Client: How does a binder grip a site that mixes charged lysines, greasy side chains and exposed loop backbone? My target is a DUF2000 domain-containing protein from Acinetobacter.

Target: MDINNLKAVIIVDEELPSGVITNTAAILGMSLGKKYPEIVGRNLINKDQEMHEGITIIGLPILSADKDKLKNIRENAKEYKNQIFEVNVLNLTRVTRSYEEYAEKLEQISNQDLEYQGILLCGEKKAINKLTGNLSLFK

Starting minibinder: QTAAEKAEDEAWDALNEIQNNFNLLPEKFQEKFLKKPGPGYLKTRKLLAEDGELSEEVVQKALKAAKEQLKVFKEIMEEAEEEEEEEEEEEQ

Predicted complex (target, then binder):
Amino acid sequence: MDINNLKAVIIVDEELPSGVITNTAAILGMSLGKKYPEIVGRNLINKDQEMHEGITIIGLPILSADKDKLKNIRENAKEYKNQIFEVNVLNLTRVTRSYEEYAEKLEQISNQDLEYQGILLCGEKKAINKLTGNLSLFK
Amino acid sequence: QTAAEKAEDEAWDALNEIQNNFNLLPEKFQEKFLKKPGPGYLKTRKLLAEDGELSEEVVQKALKAAKEQLKVFKEIMEEAEEEEEEEEEEEQ
């Protein structure tokens, strides 16, 4: 996969509290780093030769959508199948206290009842641009 | 790659540069960018994101708009950098 043709975006529900938004974005970024480890650059050094751990080498712009828009984006992303990596964080995080509780509750939710706090999309630039072209910048 | 396809890619590249750097601006300058008159960032993205093949006329219109928006965005980034430098000097 060509890193120069790769684009990632994070889409958040801007009406959520800022702490929830920032935590959601952090969670999504972790899944991206696992899926595409090459996005994390080499370790760096400063003037005093102190080592700093590598960070992302690609942009991670934050975009806004309301709940309904997030749901539509998730459904539209399915049409891209093998072209798009998608990961999401559901509102279940706000009513669960563990990964296992989250998993148990998710098993009881149908596709039409999913409520998203945020979605990360990563794939070929043309596909991501097309899929997310109607989204406002997060402010 | 056709000339229209190349122009479309160039238009997306310009808009994506704005998108990638928007969060680096303080809120005051983010608002300044969003309030600029004329064909806006979001309207231009919507035009390029329409389903199906875009006509050459539409692509060239979008490219012109995207380049103008990037120029304005870069001017605003320069203003933000200058203001930050002045504040740091005053605090020292």
């Amino acid at each position: 996969m060509d890193i120069n043709n790769l684009k990632a975006v994070i889409i958040v529900d801007e009406e959520l509290p800022s702490g929830v938004i920032t935590n959601t974005a952090a969670i999504l970024g972790m899944s991206l780093g696992k899926k595409y480890p090459e996005i994390v650059g080499r370790n760096l050094i400063n003037k005093d030769q102190e080592m700093h751990e590598g960070i992302t080498i690609i942009g991670l712009p934050i975009l806004s959508a309301d709940k309904d828009k997030l749901k539509n984006i998730r459904e539209n992303a399915k049409e891209y199948k093998n072209q798009i990596f998608e990961v999401n964080v559901l509102n279940l995080t706000r009513v669960t206290r563990s990964y296992e509780e989250y998993a148990e509750k998710l098993e009881q939710i149908s596709n039409q009842d999913l409520e998203y706090q945020g979605i990360l999309l990563c794939g070929e630039k043309k596909a991501i641009n097309k899929l997310t072209g109607n989204l406002s910048l997060f402010k | 790659q056709t000339a229209a396809e190349k122009a479309e890619d160039e238009a997306w590249d310009a808009l994506n540069e704005i998108q990638n750097n928007f969060n680096l601006l303080p809120e005051k300058f983010q608002e300044k960018f969003l309030k600029k008159p004329g064909p806006g960032y979001l309207k231009t993205r919507k035009l390029l994101a329409e389903d199906g093949e875009l006509s050459e006329e539409v692509v060239q219109k979008a490219l012109k708009a995207a380049k103008e928006q990037l120029k304005v965005f870069k001017e605003i980034m320069e203003e933000a950098e200058e203001e930050e430098e002045e504040e740091e000097e005053e605090e020292q």

Consultant: It has to cover the nonpolar surface while compensating polar groups for the water they lose. All structures and binding changes here are computed, not measured.

Client: The first step changes binder phenylalanine 22 to asparagine and arginine 45 to lysine. The originals rest on target Leu137 and Gly133, respectively. Tighter or looser?

Consultant: Predicted looser, with no reliable pose. Losing aromatic cover for the leucine may hurt, though paired mutations obscure the cause.

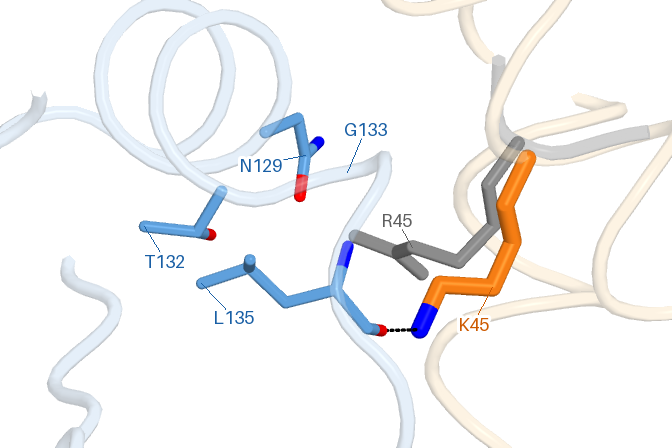
Arginine 45 to lysine near target Thr132, Gly133 and Leu135, with the old side chain gray, the new orange and the target blue. Each close-up shows one of several predicted models, with close polar atoms joined by dashes; the discussion ignores those that don't recur across predictions.

Client: Should phenylalanine 22 to proline and lysine 46 to valine go into affinity maturation? The old residues touch target Leu137 and Asn134.

Consultant: No; predicted binding falls sharply. The placement is uncertain, but proline probably disturbs the binder's first helix while removing the ring.

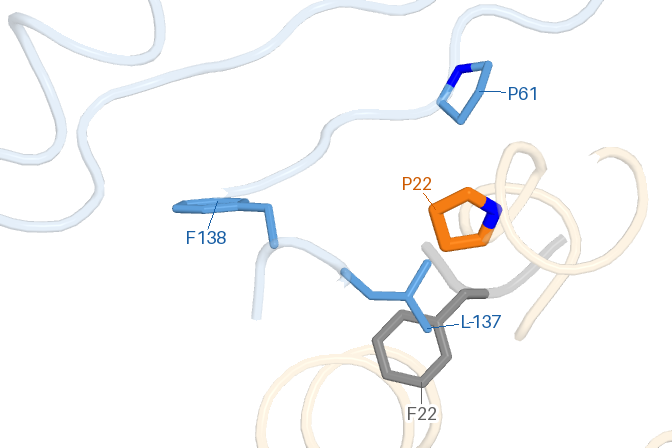
Phenylalanine 22 to proline, overlaid on the earlier pose near target Pro61, Leu137 and Phe138.

Client: Does changing phenylalanine 22 to lysine and tyrosine 41 to tryptophan do anything? Both original rings lie against target Leu137.

Consultant: Yes, it greatly weakens modelled binding, and no convincing pose emerges. Charge or extra bulk may suit that leucine poorly. The starting design remains the baseline.

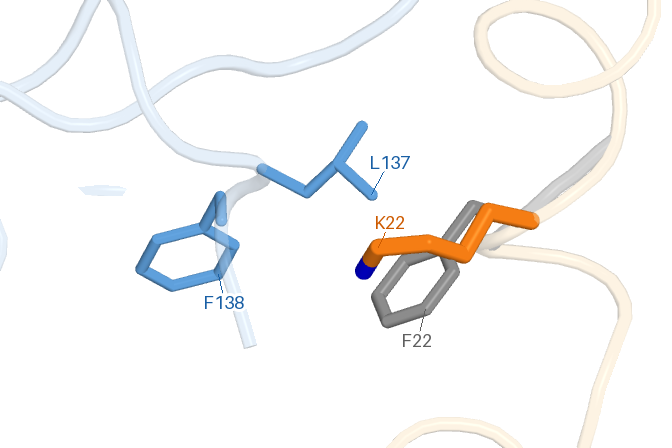
Phenylalanine 22 to lysine, overlaid on the earlier pose near target Leu137 and Phe138.

Client: Take glutamine 19 to glutamate and glutamate 31 to aspartate. Gln19 hydrogen-bonds to target Lys7 and touches Pro61, Leu63 and Leu137; Glu31 pairs with target Lys139. Tighter or looser?

Consultant: Predicted tighter, so this becomes the baseline. Binder Glu19 keeps the packing and forms a salt bridge with target Lys7, while Asp31 still bridges to target Lys139. Adding a complementary charge with little change in shape plausibly helps.

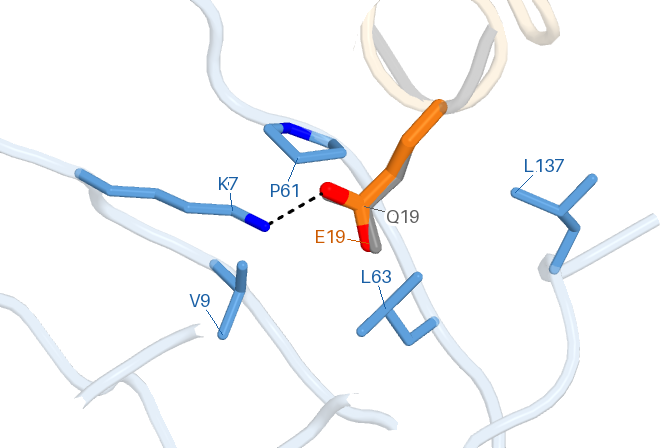
Glutamine 19 to glutamate among target Lys7, Pro61, Leu63 and Leu137.

Client: Should we adopt lysine 46 to methionine and glutamate 50 to isoleucine? Lys46 meets target Asn134, and Glu50's backbone hydrogen-bonds to target Lys130.

Consultant: No; computed binding is far weaker. Without a dependable pose, I can only suspect that greasy residues suit this polar edge badly.

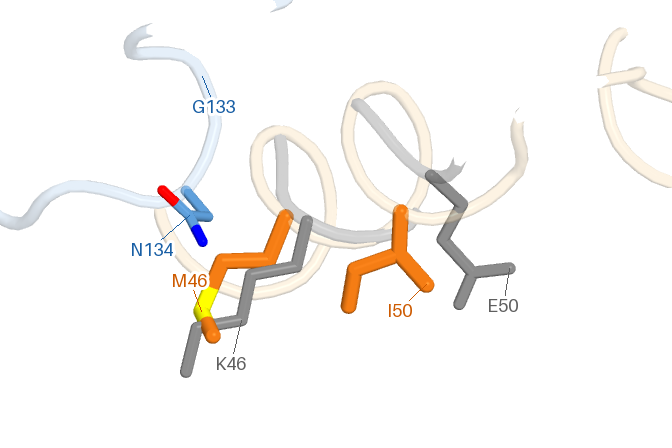
Lysine 46 to methionine and glutamate 50 to isoleucine, overlaid on the earlier pose near target Gly133 and Asn134.

Client: Do tryptophan 12 to phenylalanine and asparagine 16 to aspartate matter? Trp12 touches target Asn129 and Gly133; Asn16 hydrogen-bonds to target Lys7 and Asn129.

Consultant: Not really; the prediction is about neutral, and the baseline stays. The smaller ring keeps only target Asn129, and the aspartate bridges to Lys7 but releases Asn129. Gains and losses may cancel.

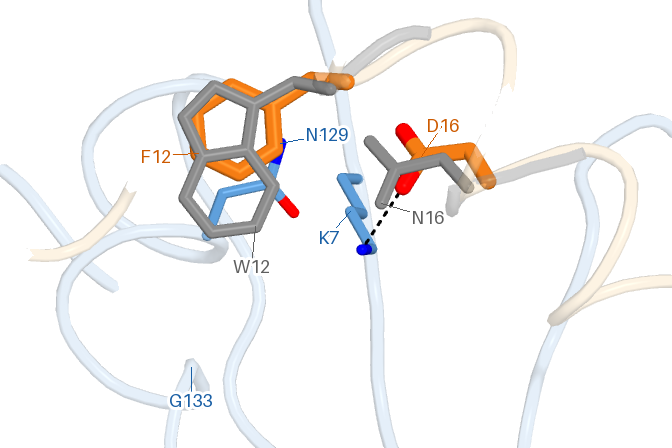
Asparagine 16 to aspartate and tryptophan 12 to phenylalanine beside target Lys7, Asn129 and Gly133.

Client: Now pair asparagine 16 to aspartate with alanine 49 to serine, where the alanine sits against target Gly133. Tighter or looser?

Consultant: Neither; expected affinity roughly matches the baseline, so neither is kept. Serine preserves the glycine contact, and aspartate again exchanges hydrogen bonds for a bridge to target Lys7, apparently an even trade.

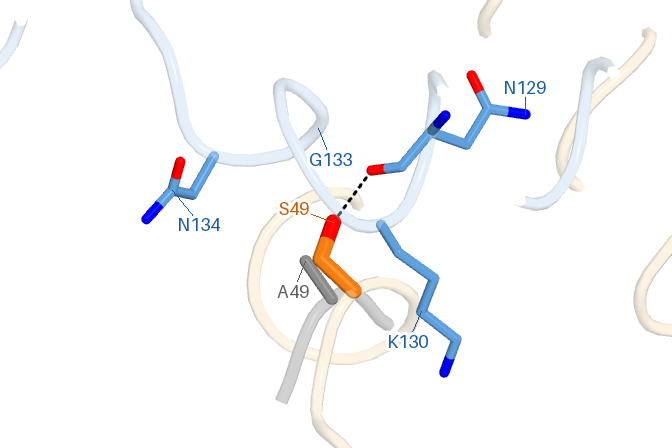
Alanine 49 to serine near target Lys130, Gly133 and Asn134.

Client: Should glutamate 8 to tyrosine and asparagine 16 to glutamate go forward? Glu8 pairs with target Lys130, and Asn16 still holds target Lys7 and Asn129.

Consultant: No; they seem to undermine predicted binding. The tyrosine finds no lasting partner, and the longer glutamate turns to target Lys125. That new salt bridge probably cannot repay the lost contacts.

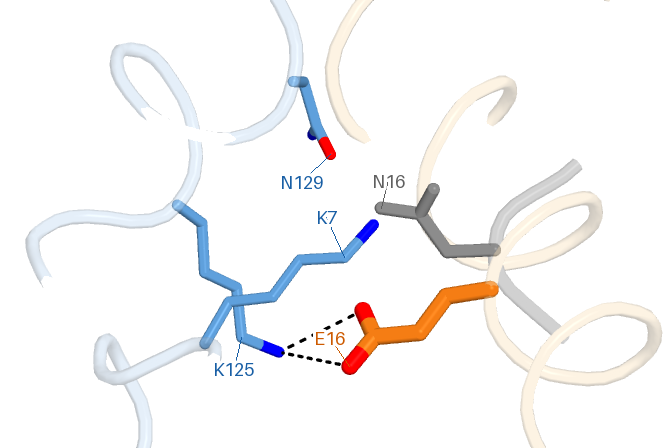
Asparagine 16 to glutamate with target Lys7, Lys125 and Asn129.

Client: Do arginine 45 to methionine and alanine 49 to arginine affect binding? Both originals touch target Gly133, and Arg45 hydrogen-bonds to its backbone while lying near the like-charged target Lys7.

Consultant: Yes, modelled binding weakens greatly. The methionine loses that hydrogen bond, though the new arginine bonds to target Lys130 and Asn134. The contacts alone don't explain so large a drop.

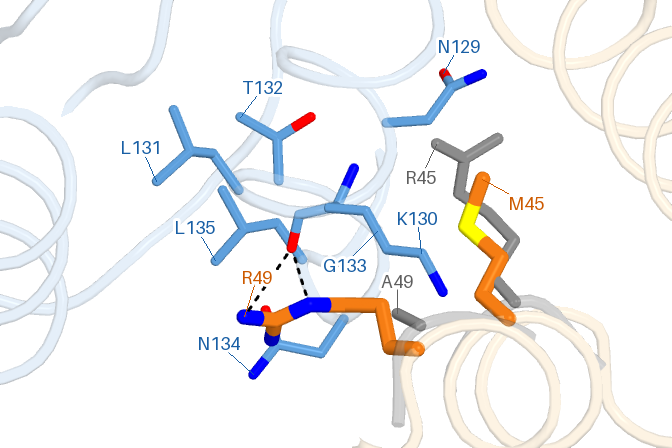
Alanine 49 to arginine and arginine 45 to methionine along target Lys130, Gly133 and Asn134.

Client: What about glutamate 19 to aspartate and arginine 45 to glutamate, replacing partners of target Lys7 and Gly133? Tighter or looser?

Consultant: Far looser in the prediction, with no trustworthy pose. Aspartate may be too short to bridge and pack together, and glutamate cannot donate a hydrogen bond to a backbone carbonyl.

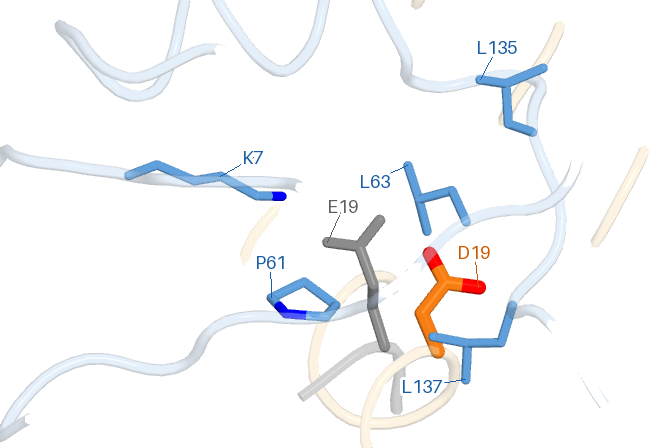
Glutamate 19 to aspartate near target Lys7, Pro61, Leu63 and Leu137.

Client: Do asparagine 16 to tryptophan and leucine 48 to tyrosine belong in maturation? Asn16 bonds to target Lys7 and Asn129, and Leu48's backbone to target Lys130.

Consultant: No; expected binding suffers badly. The geometry is unresolved, but large rings could crowd these polar contacts.

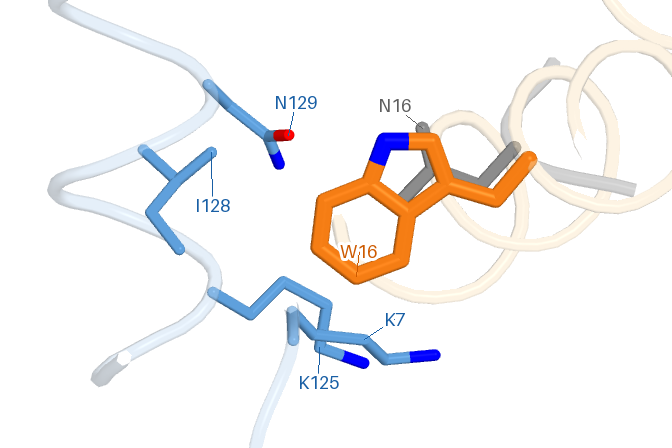
Asparagine 16 to tryptophan near target Lys7, Lys125 and Asn129.

Client: Does anything follow from glutamate 19 to tyrosine and glutamate 27 to glutamine? Those acids pair with target Lys7 and Lys139.

Consultant: Yes, much weaker predicted binding, without a settled pose. Neither replacement can form a salt bridge, which is a likely cause.

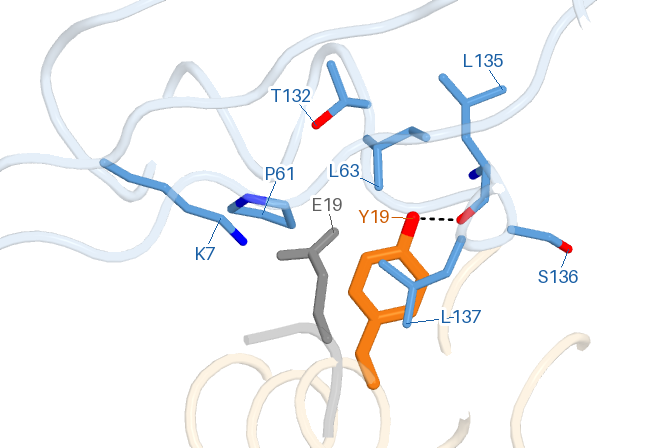
Glutamate 19 to tyrosine near target Lys7, Leu63 and Leu137.

Client: This step changes aspartate 9 to methionine and glutamate 19 to lysine. Asp9 only grazes target Lys126, whereas Glu19 bridges to target Lys7. Tighter or looser?

Consultant: Computed to be far looser. No pose is reliable, but a lysine facing another lysine suggests repulsion.

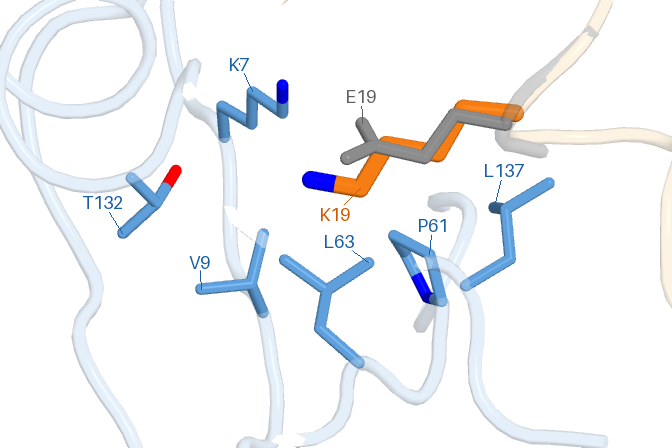
Glutamate 19 to lysine, overlaid on the earlier pose near target Lys7, Pro61 and Leu63.

Client: Should we take glutamate 19 to tyrosine with asparagine 23 to tyrosine? Glu19 has that same bridge, and Asn23 just brushes target Pro61, Ile62 and Phe138.

Consultant: No; predicted binding drops steeply. Binder Tyr23 hydrogen-bonds to the backbone of target Ile62 and Phe138, and Tyr19 to that of target Leu135. However, target Lys7 loses both its salt bridge and its bond to binder Asn16, probably outweighing those gains.

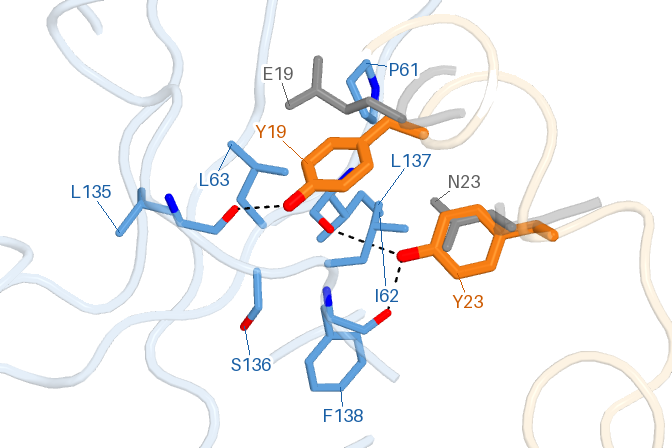
Glutamate 19 to tyrosine and asparagine 23 to tyrosine with target Ile62, Leu135 and Phe138.

Client: Do asparagine 23 to glutamine and arginine 45 to lysine change anything? Asn23 makes those glancing contacts, and Arg45 bonds to target Gly133 near Lys7.

Consultant: Yes, they strengthen modelled binding and join the baseline. Binder Gln23 hydrogen-bonds to the backbone of target Ile62 and Phe138. Binder Lys45 bonds to that of target Thr132 and Leu135, no longer crowding Lys7 with positive charge. Longer reach and reduced repulsion may both contribute, which suggests the first step's loss came from replacing binder Phe22.

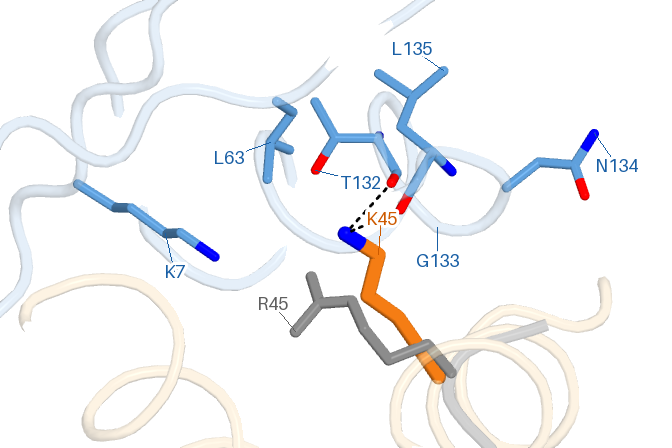
Arginine 45 to lysine with target Lys7, Thr132, Gly133 and Leu135.

Client: And glutamate 75 to lysine with glutamate 81 to glutamine? Both sit on the binder's fourth helix, without persistent target contact. Tighter or looser?

Consultant: Predicted tighter, so both are kept. Neither engages the target, although binder Asn16 regains target Asn129, Glu19 regains target Leu63, and Lys45 loses target Thr132. The contacts offer no direct explanation.

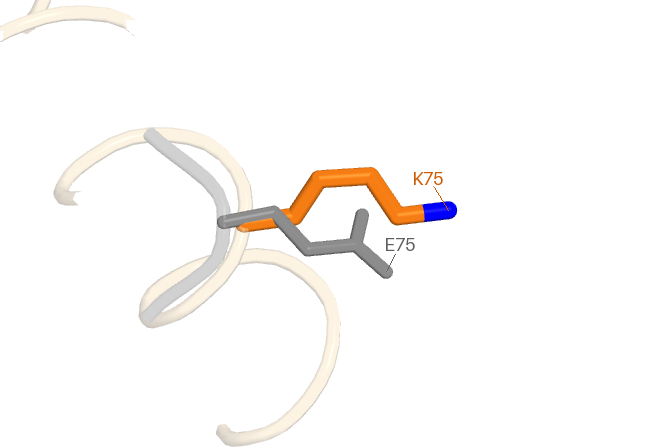
Glutamate 75 to lysine, with no target residue close enough to draw.

Client: Which design comes out best overall?

Consultant: That latest baseline, carrying Glu19, Gln23, Asp31, Lys45, Lys75 and Gln81. It is predicted to bind far better than the start, with a confidently modelled interface.

Final binder: QTAAEKAEDEAWDALNEIENNFQLLPEKFQDKFLKKPGPGYLKTKKLLAEDGELSEEVVQKALKAAKEQLKVFKKIMEEAQEEEEEEEEEEQ

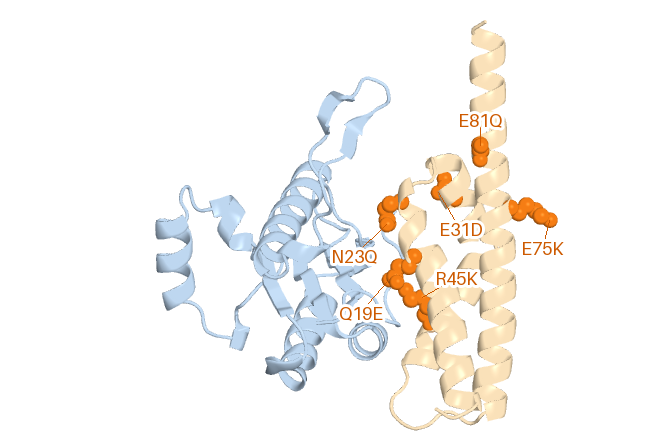
The final complex, with the target pale blue, the binder pale orange and the mutated side chains as orange spheres.

Client: So what does this target want from a binder?

Consultant: Mutations came in pairs, so individual roles are inferred. The predictions favor glutamate at binder position 19, pairing with target Lys7 while lying across Pro61, Leu63 and Leu137. They favor acids at binder positions 27 and 31 for target Lys139, and keeping binder Phe22 and Tyr41 over target Leu137.

For the target's exposed backbone, they favor hydrogen-bonding side chains with enough reach, such as binder Gln23 and Lys45. Small residues fit at binder positions 16 and 49: asparagine or aspartate at the former, alanine or serine at the latter.

On the binder, they argue against shortening, neutralizing or reversing Glu19, removing the ring at 22 or the positive charge at 45, adding bulk at 16 or 49, and making 46 or 50 greasy.